# Mutations in a nanobody directed against Arabidopsis WHY3

The target was the chloroplastic single-stranded DNA-binding protein WHY3 of Arabidopsis thaliana.

Target sequence: QNAEVSSPRFYVGHSIYKGKAALTIEPRAPEFVALESGAFKLTKEGFLLLQFAPAAGVRQYDWSRKQVFSLSVTEIGNLVSLGPRESCEFFHDPFKGKGSDEGKVRKVLKVEPLPDGSGRFFNLSVQNKLLNVDESVYIPITKAEFAVLISAFNFVLPHLIGWSAFANSIKPEDSNRLNNASPKYGGDYEWSR

Starting nanobody, numbered sequentially along the chain: QWQLVESGGGLVQAGGSLRLSCTASGFTVSKNRMGWYRQTAGNEREWVALIVPNGDTFYADSVKGRFTISRDNAKNTVYLQMNSLKPEDTAVYYCTARPRTTGRTIVEDYWGQGTPVTVSS

Computed backbone of the complex, before any changes:
Amino acid sequence: QNAEVSSPRFYVGHSIYKGKAALTIEPRAPEFVALESGAFKLTKEGFLLLQFAPAAGVRQYDWSRKQVFSLSVTEIGNLVSLGPRESCEFFHDPFKGKGSDEGKVRKVLKVEPLPDGSGRFFNLSVQNKLLNVDESVYIPITKAEFAVLISAFNFVLPHLIGWSAFANSIKPEDSNRLNNASPKYGGDYEWSR
Amino acid sequence: QWQLVESGGGLVQAGGSLRLSCTASGFTVSKNRMGWYRQTAGNEREWVALIVPNGDTFYADSVKGRFTISRDNAKNTVYLQMNSLKPEDTAVYYCTARPRTTGRTIVEDYWGQGTPVTVSS
């Protein structure tokens, strides 16, 4: 189980500001649990938190009215693999499987190209019957802005699946000094000696 | 079948105004992303204005403050009010509509035939 949740050392993200809305995208770290062996096992993949805030005036945004959407690793994969003319849609029910509140909140994120290829719309629609919210936010993302997002998404994906923890554990070792240090692995290895 | 019919183009002096209209049939303008694009000879089409289902409007920098997109849902019609026209605004103006889609798909927007606008010095 996780020993404890610590405060992040860094709050990072990327923001795109437009006349009608702003979009902030922030990575959220994967979660691990310590095993009795002293190893760590991934328990939850990380995700990207998308936050849409409506404009409140010239270059001012009302973050108290923000709407949020959490992109999973698989959803990020669908986004980064989009062709230039493809659109995609992601649906979330945050109360799925939670009894009487299931179906009371419906969120739809749609990413669709502009007709001339000049960019894409990101559209988040939220119907929340618990709070009497029925809102839709559109933000136009230029080609250049989308390229920045795709580059960031591709970079962060290995971290969201916990592979940076593996990568950070790799240290150079002198194989000759480690004789008999690595036992043969069973049937999981395809090229053992 | 979806159809878009533009009207209102013509010849106008610099500094003048025109209002373009786009009447839709086969679908409801208020439920779809509607837009105006323009094309000069030898160039790619360029975005001018968009109106989305929630009523928000978006404009290219070159026309912001001068052009206004609007819609009349009772007439199923989208308008482009063009004020303070410049010779650089001379183009064929196209009305567009984006069909609503679900899932992952290739989107084919509908385009009208276009209405020419000429702004003379």

All structures and binding effects described here were predicted by computation, and none was measured in an experiment.

## Design 1: Pro53Ile

Pro53Ile, in the nanobody's CDR2, was predicted to stabilize the complex greatly. Proline had rested against target Tyr138, whereas isoleucine only grazed that ring. Binder Phe58 also lost contact with Tyr138, while binder Arg104 gained packing against target Glu86. These small shifts did not explain so large a gain. The design became the incumbent, the best so far and the basis for the next mutation.

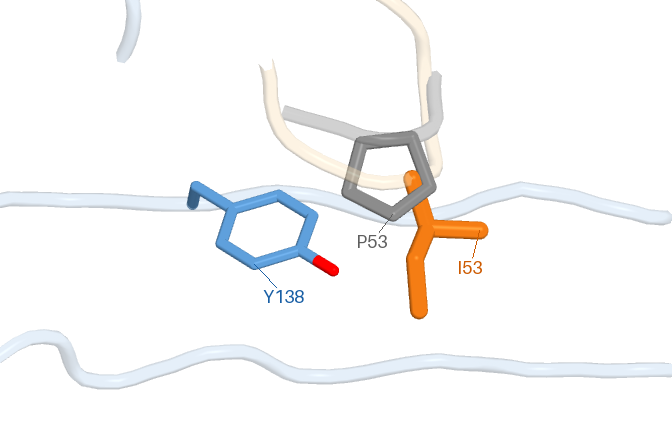
Pro53Ile beside target Tyr138, with the old side chain in gray, the new one in orange and the target residue in blue. These views use one predicted model apiece and draw its polar contacts as dashes; the text counts only contacts that most of the models share.

## Design 2: Ile106Gln

With Ile106Gln in CDR3, predicted binding was essentially unchanged. Isoleucine had lain against Arg85 and Glu86 in a target loop, and glutamine kept only the Arg85 contact. A salt bridge from binder Glu108 to Arg85 disappeared as another formed between binder Arg100 and target Glu89. The position appeared to tolerate a neutral polar side chain, but the incumbent stood.

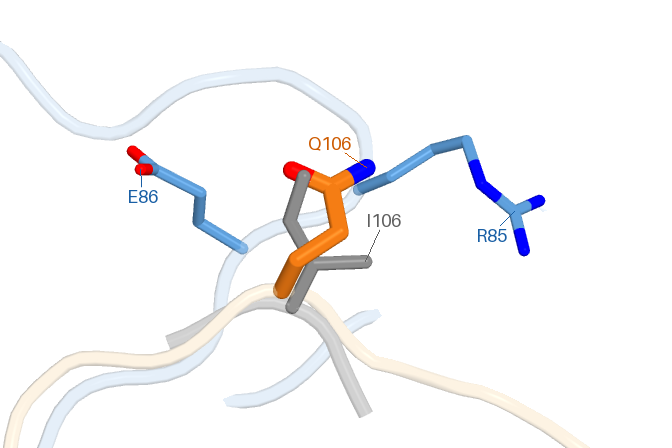
Ile106Gln with target Arg85 and Glu86.

## Design 3: Ile106Lys

Ile106Lys was predicted to weaken binding. In place of isoleucine's nonpolar contacts, lysine brought a positive charge close to target Arg85, and binder Arg104 lost a hydrogen bond to target Asn78. Since neutral glutamine had been tolerated, charge repulsion was a likelier cause than the loss of hydrophobic character. Ile106 was retained.

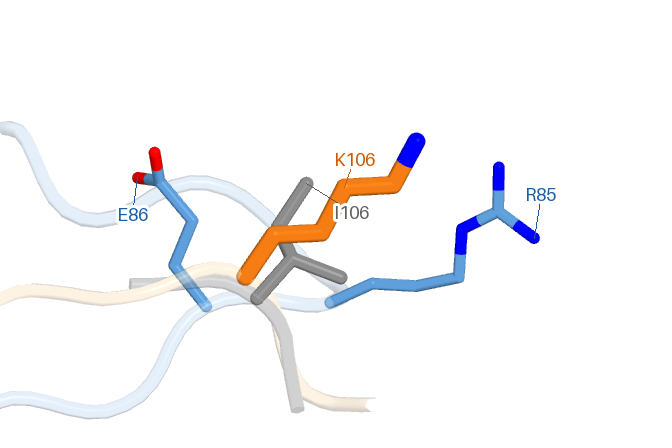
Ile106Lys with target Arg85 and Glu86.

## Design 4: Val29Ile + Arg33Leu

Predicted binding was slightly improved by Val29Ile + Arg33Leu, both in CDR1. Neither residue at position 29 made a steady contact with the target. Arg33 had formed a salt bridge with target Glu112, donated a hydrogen bond to the backbone of target Pro113 and touched target Phe121. Leucine kept only the contact with Phe121, a suitable partner for a nonpolar side chain.

Binder Arg98 took up a salt bridge with Glu112, which may have offset the loss, and binder Tyr37 gained a hydrogen bond to the backbone of target Asp116. Neither mutation was tested alone, so the gain belonged to the pair. Both entered the incumbent.

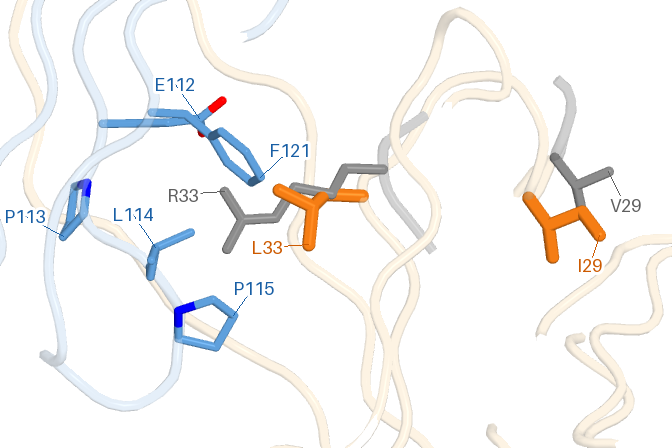
Val29Ile + Arg33Leu with target Glu112, Pro113, Leu114, Pro115 and Phe121.

## Design 5: Arg98Tyr + Arg104Glu

The CDR3 pair Arg98Tyr + Arg104Glu was predicted to destabilize the complex severely. In the incumbent, Arg98 had paired with target Glu112 and bonded to the backbone of target Pro113. Arg104 had engaged another part of the target, through hydrogen bonds to Asn78 and Ser81, packing against Leu82 and a salt bridge with Glu86.

The mutant could not be placed reliably on the target, so its contacts were unknown. Removing both positive charges and putting a carboxylate where Glu86 had met an arginine plausibly disrupted recognition, although the two effects could not be separated. Both arginines were kept.

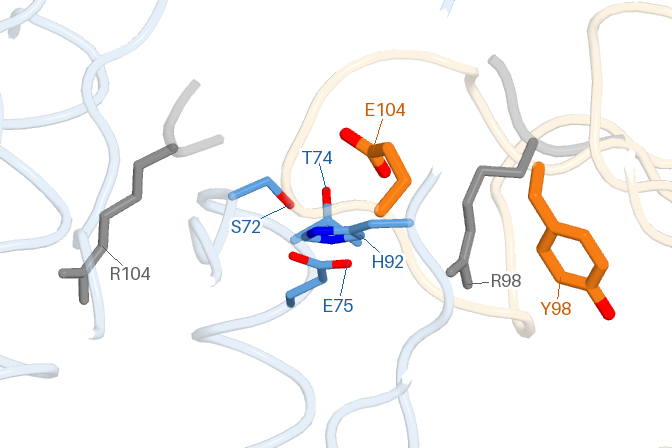
Arg98Tyr + Arg104Glu, with the previous binder superimposed on the new pose and target Ser72, Thr74, Glu75 and His92 drawn.

## Design 6: Thr102Arg

Thr102Arg in CDR3 left predicted binding about the same. Threonine had only brushed target Glu89, and arginine did no more, forming no salt bridge despite its complementary charge. Nearby, binder Thr101 gained a hydrogen bond to target Ser87, while binder Gly103 lost its backbone hydrogen bond to Glu89. The mutation was not carried forward.

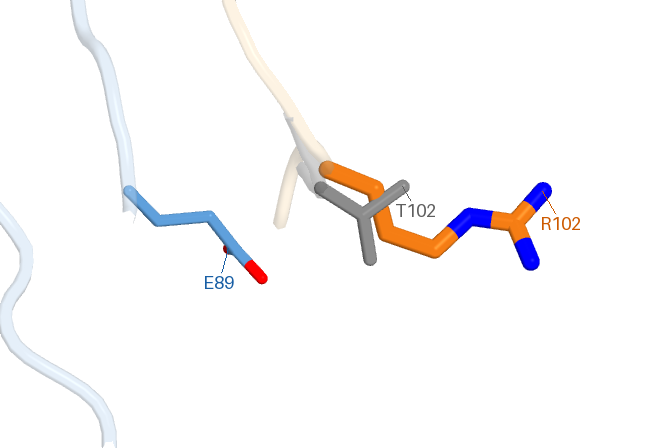
Thr102Arg beside target Glu89.

## Design 7: Asn54Tyr

Predicted binding was reduced by Asn54Tyr in CDR2. Asparagine had made a hydrogen bond to the backbone of Ser136, in a target strand, while lying against neighboring Tyr138. Tyrosine touched both residues but lacked that bond, and binder Tyr37 also lost its bond to target Asp116. A short amide probably suited the exposed strand backbone better than a bulky ring did. The incumbent kept Asn54.

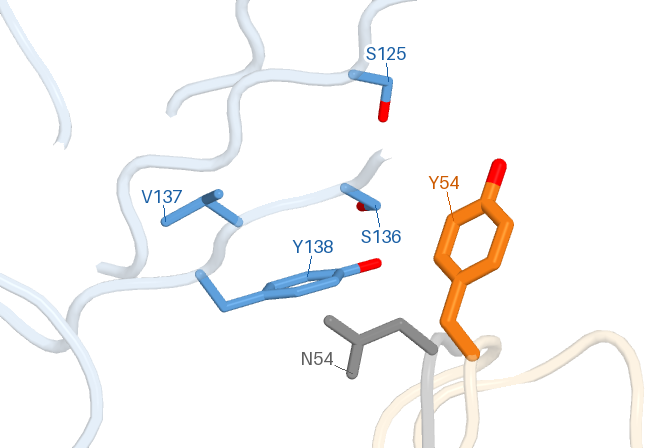
Asn54Tyr with target Ser125, Ser136, Val137 and Tyr138.

## Design 8: Ile53Pro

Ile53Pro, which restored the starting residue in CDR2, was predicted to strengthen binding slightly. Proline again settled against target Tyr138, which isoleucine had scarcely reached. Binder Asp109 gained a salt bridge with target Arg85 and binder Trp111 met target Pro115, although binder Arg98 now lay near the like charge of Arg85.

The opposite exchange had been strongly favored in Design 1, before the CDR1 mutations. The preference at position 53 may therefore have depended on its surroundings, or partly reflected variability in the predictions, and the contacts did not settle the matter. This design became the incumbent, retaining Ile29 and Leu33.

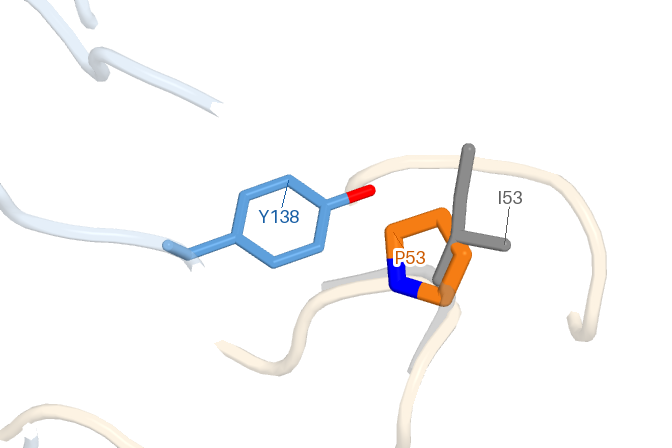
Ile53Pro beside target Tyr138.

## Design 9: Asp56Glu

Asp56Glu in CDR2 had no appreciable effect on predicted binding. Aspartate had sat against target Lys20, while the longer glutamate made only glancing contact with Lys20 and target Tyr138. The charge was conserved, and the exact reach of the side chain seemed to matter little. Asp56 stayed.

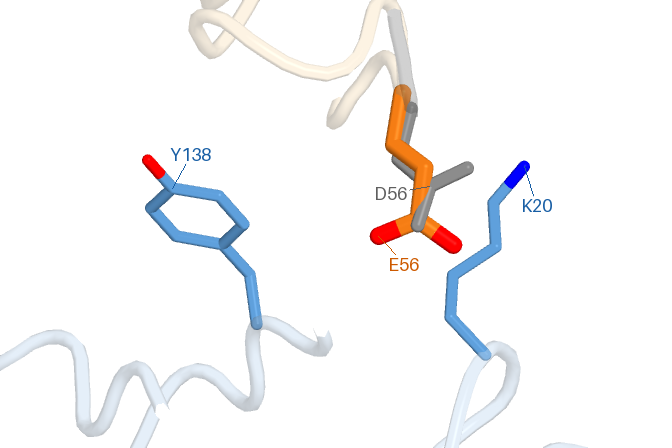
Asp56Glu with target Lys20 and Tyr138.

## Design 10: Arg98Ala

Arg98Ala was predicted to destabilize the complex slightly. Alanine touched target Pro115 but could supply neither the salt bridge to target Glu112 nor the hydrogen bond to the backbone of target Pro113. Binder Leu50 and Phe58 also lost contact with target Phe121.

The cost may have been limited by relief of the repulsion from target Arg85 and by a new salt bridge between binder Arg45 and target Asp116. The mild result suggested that losing the Arg98 side chain was not enough to explain Design 5. The incumbent was retained.

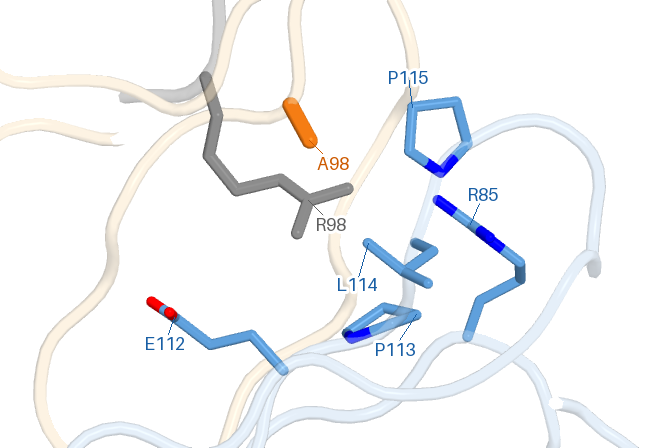
Arg98Ala with target Arg85, Glu112, Pro113, Leu114 and Pro115.

## Design 11: Thr96Trp

Predicted binding was effectively unchanged by Thr96Trp, at the base of CDR3. Both side chains lay against target Pro115. An indole can stack well on a proline ring, but binder Leu33 lost its contacts with Pro115 and target Phe121, so the added bulk may merely have traded one packing arrangement for another. Thr96 remained.

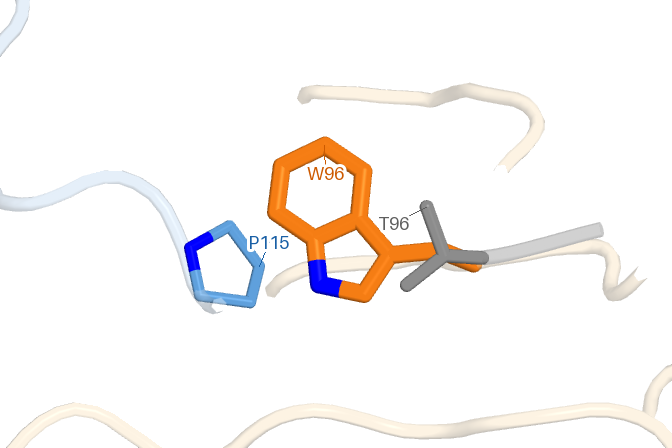
Thr96Trp beside target Pro115.

## Design 12: Thr102Arg

Thr102Arg, now made in the incumbent carrying Pro53, was predicted neither to strengthen nor to weaken binding. Like threonine, arginine made only marginal contact with target Glu89. The same result in two backgrounds suggested that a nearby opposite charge offered little when no salt bridge formed. The incumbent was unchanged.

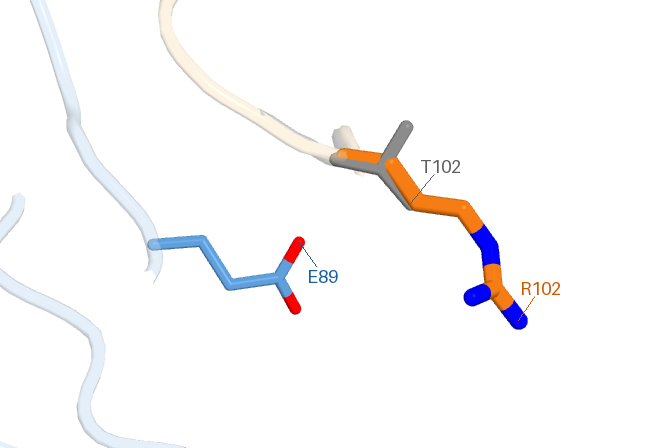
Thr102Arg with target Glu89.

## Design 13: Phe58Ala

Phe58Ala in CDR2 was predicted to weaken binding greatly. The phenyl ring had covered a largely nonpolar target patch formed by Phe121, Tyr138, Pro140 and Lys20, whereas alanine made no lasting contact. A new salt bridge between binder Asp56 and Lys20 did not make up the difference. This single mutation pointed to the ring's packing as a major support of the interface, and Phe58 was kept.

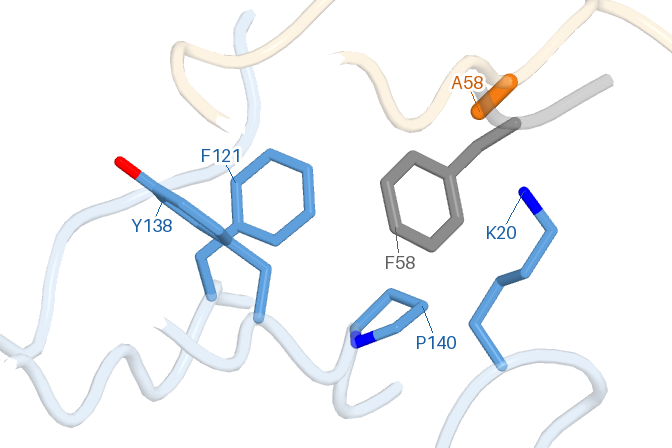
Phe58Ala with target Lys20, Phe121, Tyr138 and Pro140.

## Design 14: Asn54Trp

With Asn54Trp, predicted binding was reduced. Tryptophan spread across target Asp134, Ser136 and Tyr138 and made its own hydrogen bond to Ser136, but asparagine's bond to the backbone of that residue was gone. Both aromatic replacements thus lost the same bond and fared worse, suggesting that a compact fit to the strand mattered more than added surface. The mutation was not adopted.

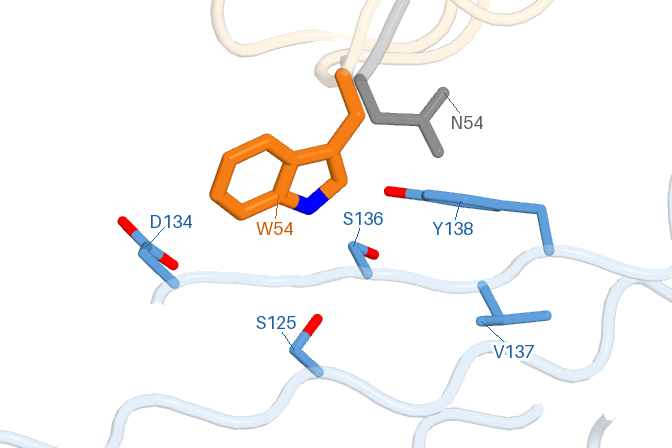
Asn54Trp with target Ser125, Asp134, Ser136, Val137 and Tyr138.

## The final design: Val29Ile + Arg33Leu

Design 8 was the best overall, and its predicted binding was greatly improved over that of the starting nanobody. Because position 53 had returned to proline, it differed from the start only by Val29Ile + Arg33Leu.

Final sequence: QWQLVESGGGLVQAGGSLRLSCTASGFTISKNLMGWYRQTAGNEREWVALIVPNGDTFYADSVKGRFTISRDNAKNTVYLQMNSLKPEDTAVYYCTARPRTTGRTIVEDYWGQGTPVTVSS

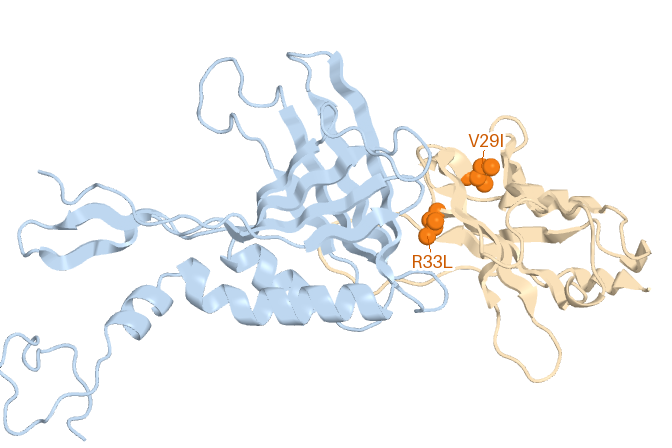
The whole final complex, with the target in pale blue, the binder in pale orange and the side chains of binder Ile29 and Leu33 as orange spheres.

## What the predictions favored against WHY3

The predictions favored nonpolar cover over target Phe121, Tyr138 and Pro140. The aromatic ring of binder Phe58 was the clearest requirement, with binder Leu33, Leu50, Val52 and Pro53 sharing the patch. Beside it, the small amide of binder Asn54 bonded to the target's Ser136 backbone. Target Pro115 offered a further packing surface, met by binder Tyr37, Thr96 and Trp111, among others.

CDR3 supplied most of the polar recognition. Binder Arg104 engaged target Asn78, Ser81 and Glu86 and appeared to be an anchor, although it was never mutated alone. Binder Arg98 paired with target Glu112 and held a slight advantage over alanine. The backbones of binder Thr105 and Val107 bonded to those of target Ser87 and Arg85, and binder Asp109 countered the charge of Arg85.

The substitutions tried at binder positions 56, 96 and 102, and glutamine at 106, were tolerated without benefit, while position 53 showed no consistent preference. The predictions disfavored removing the ring at 58, placing a bulky aromatic at 54, adding a positive charge at 106, and replacing the arginines at 98 and 104 together with tyrosine and glutamate.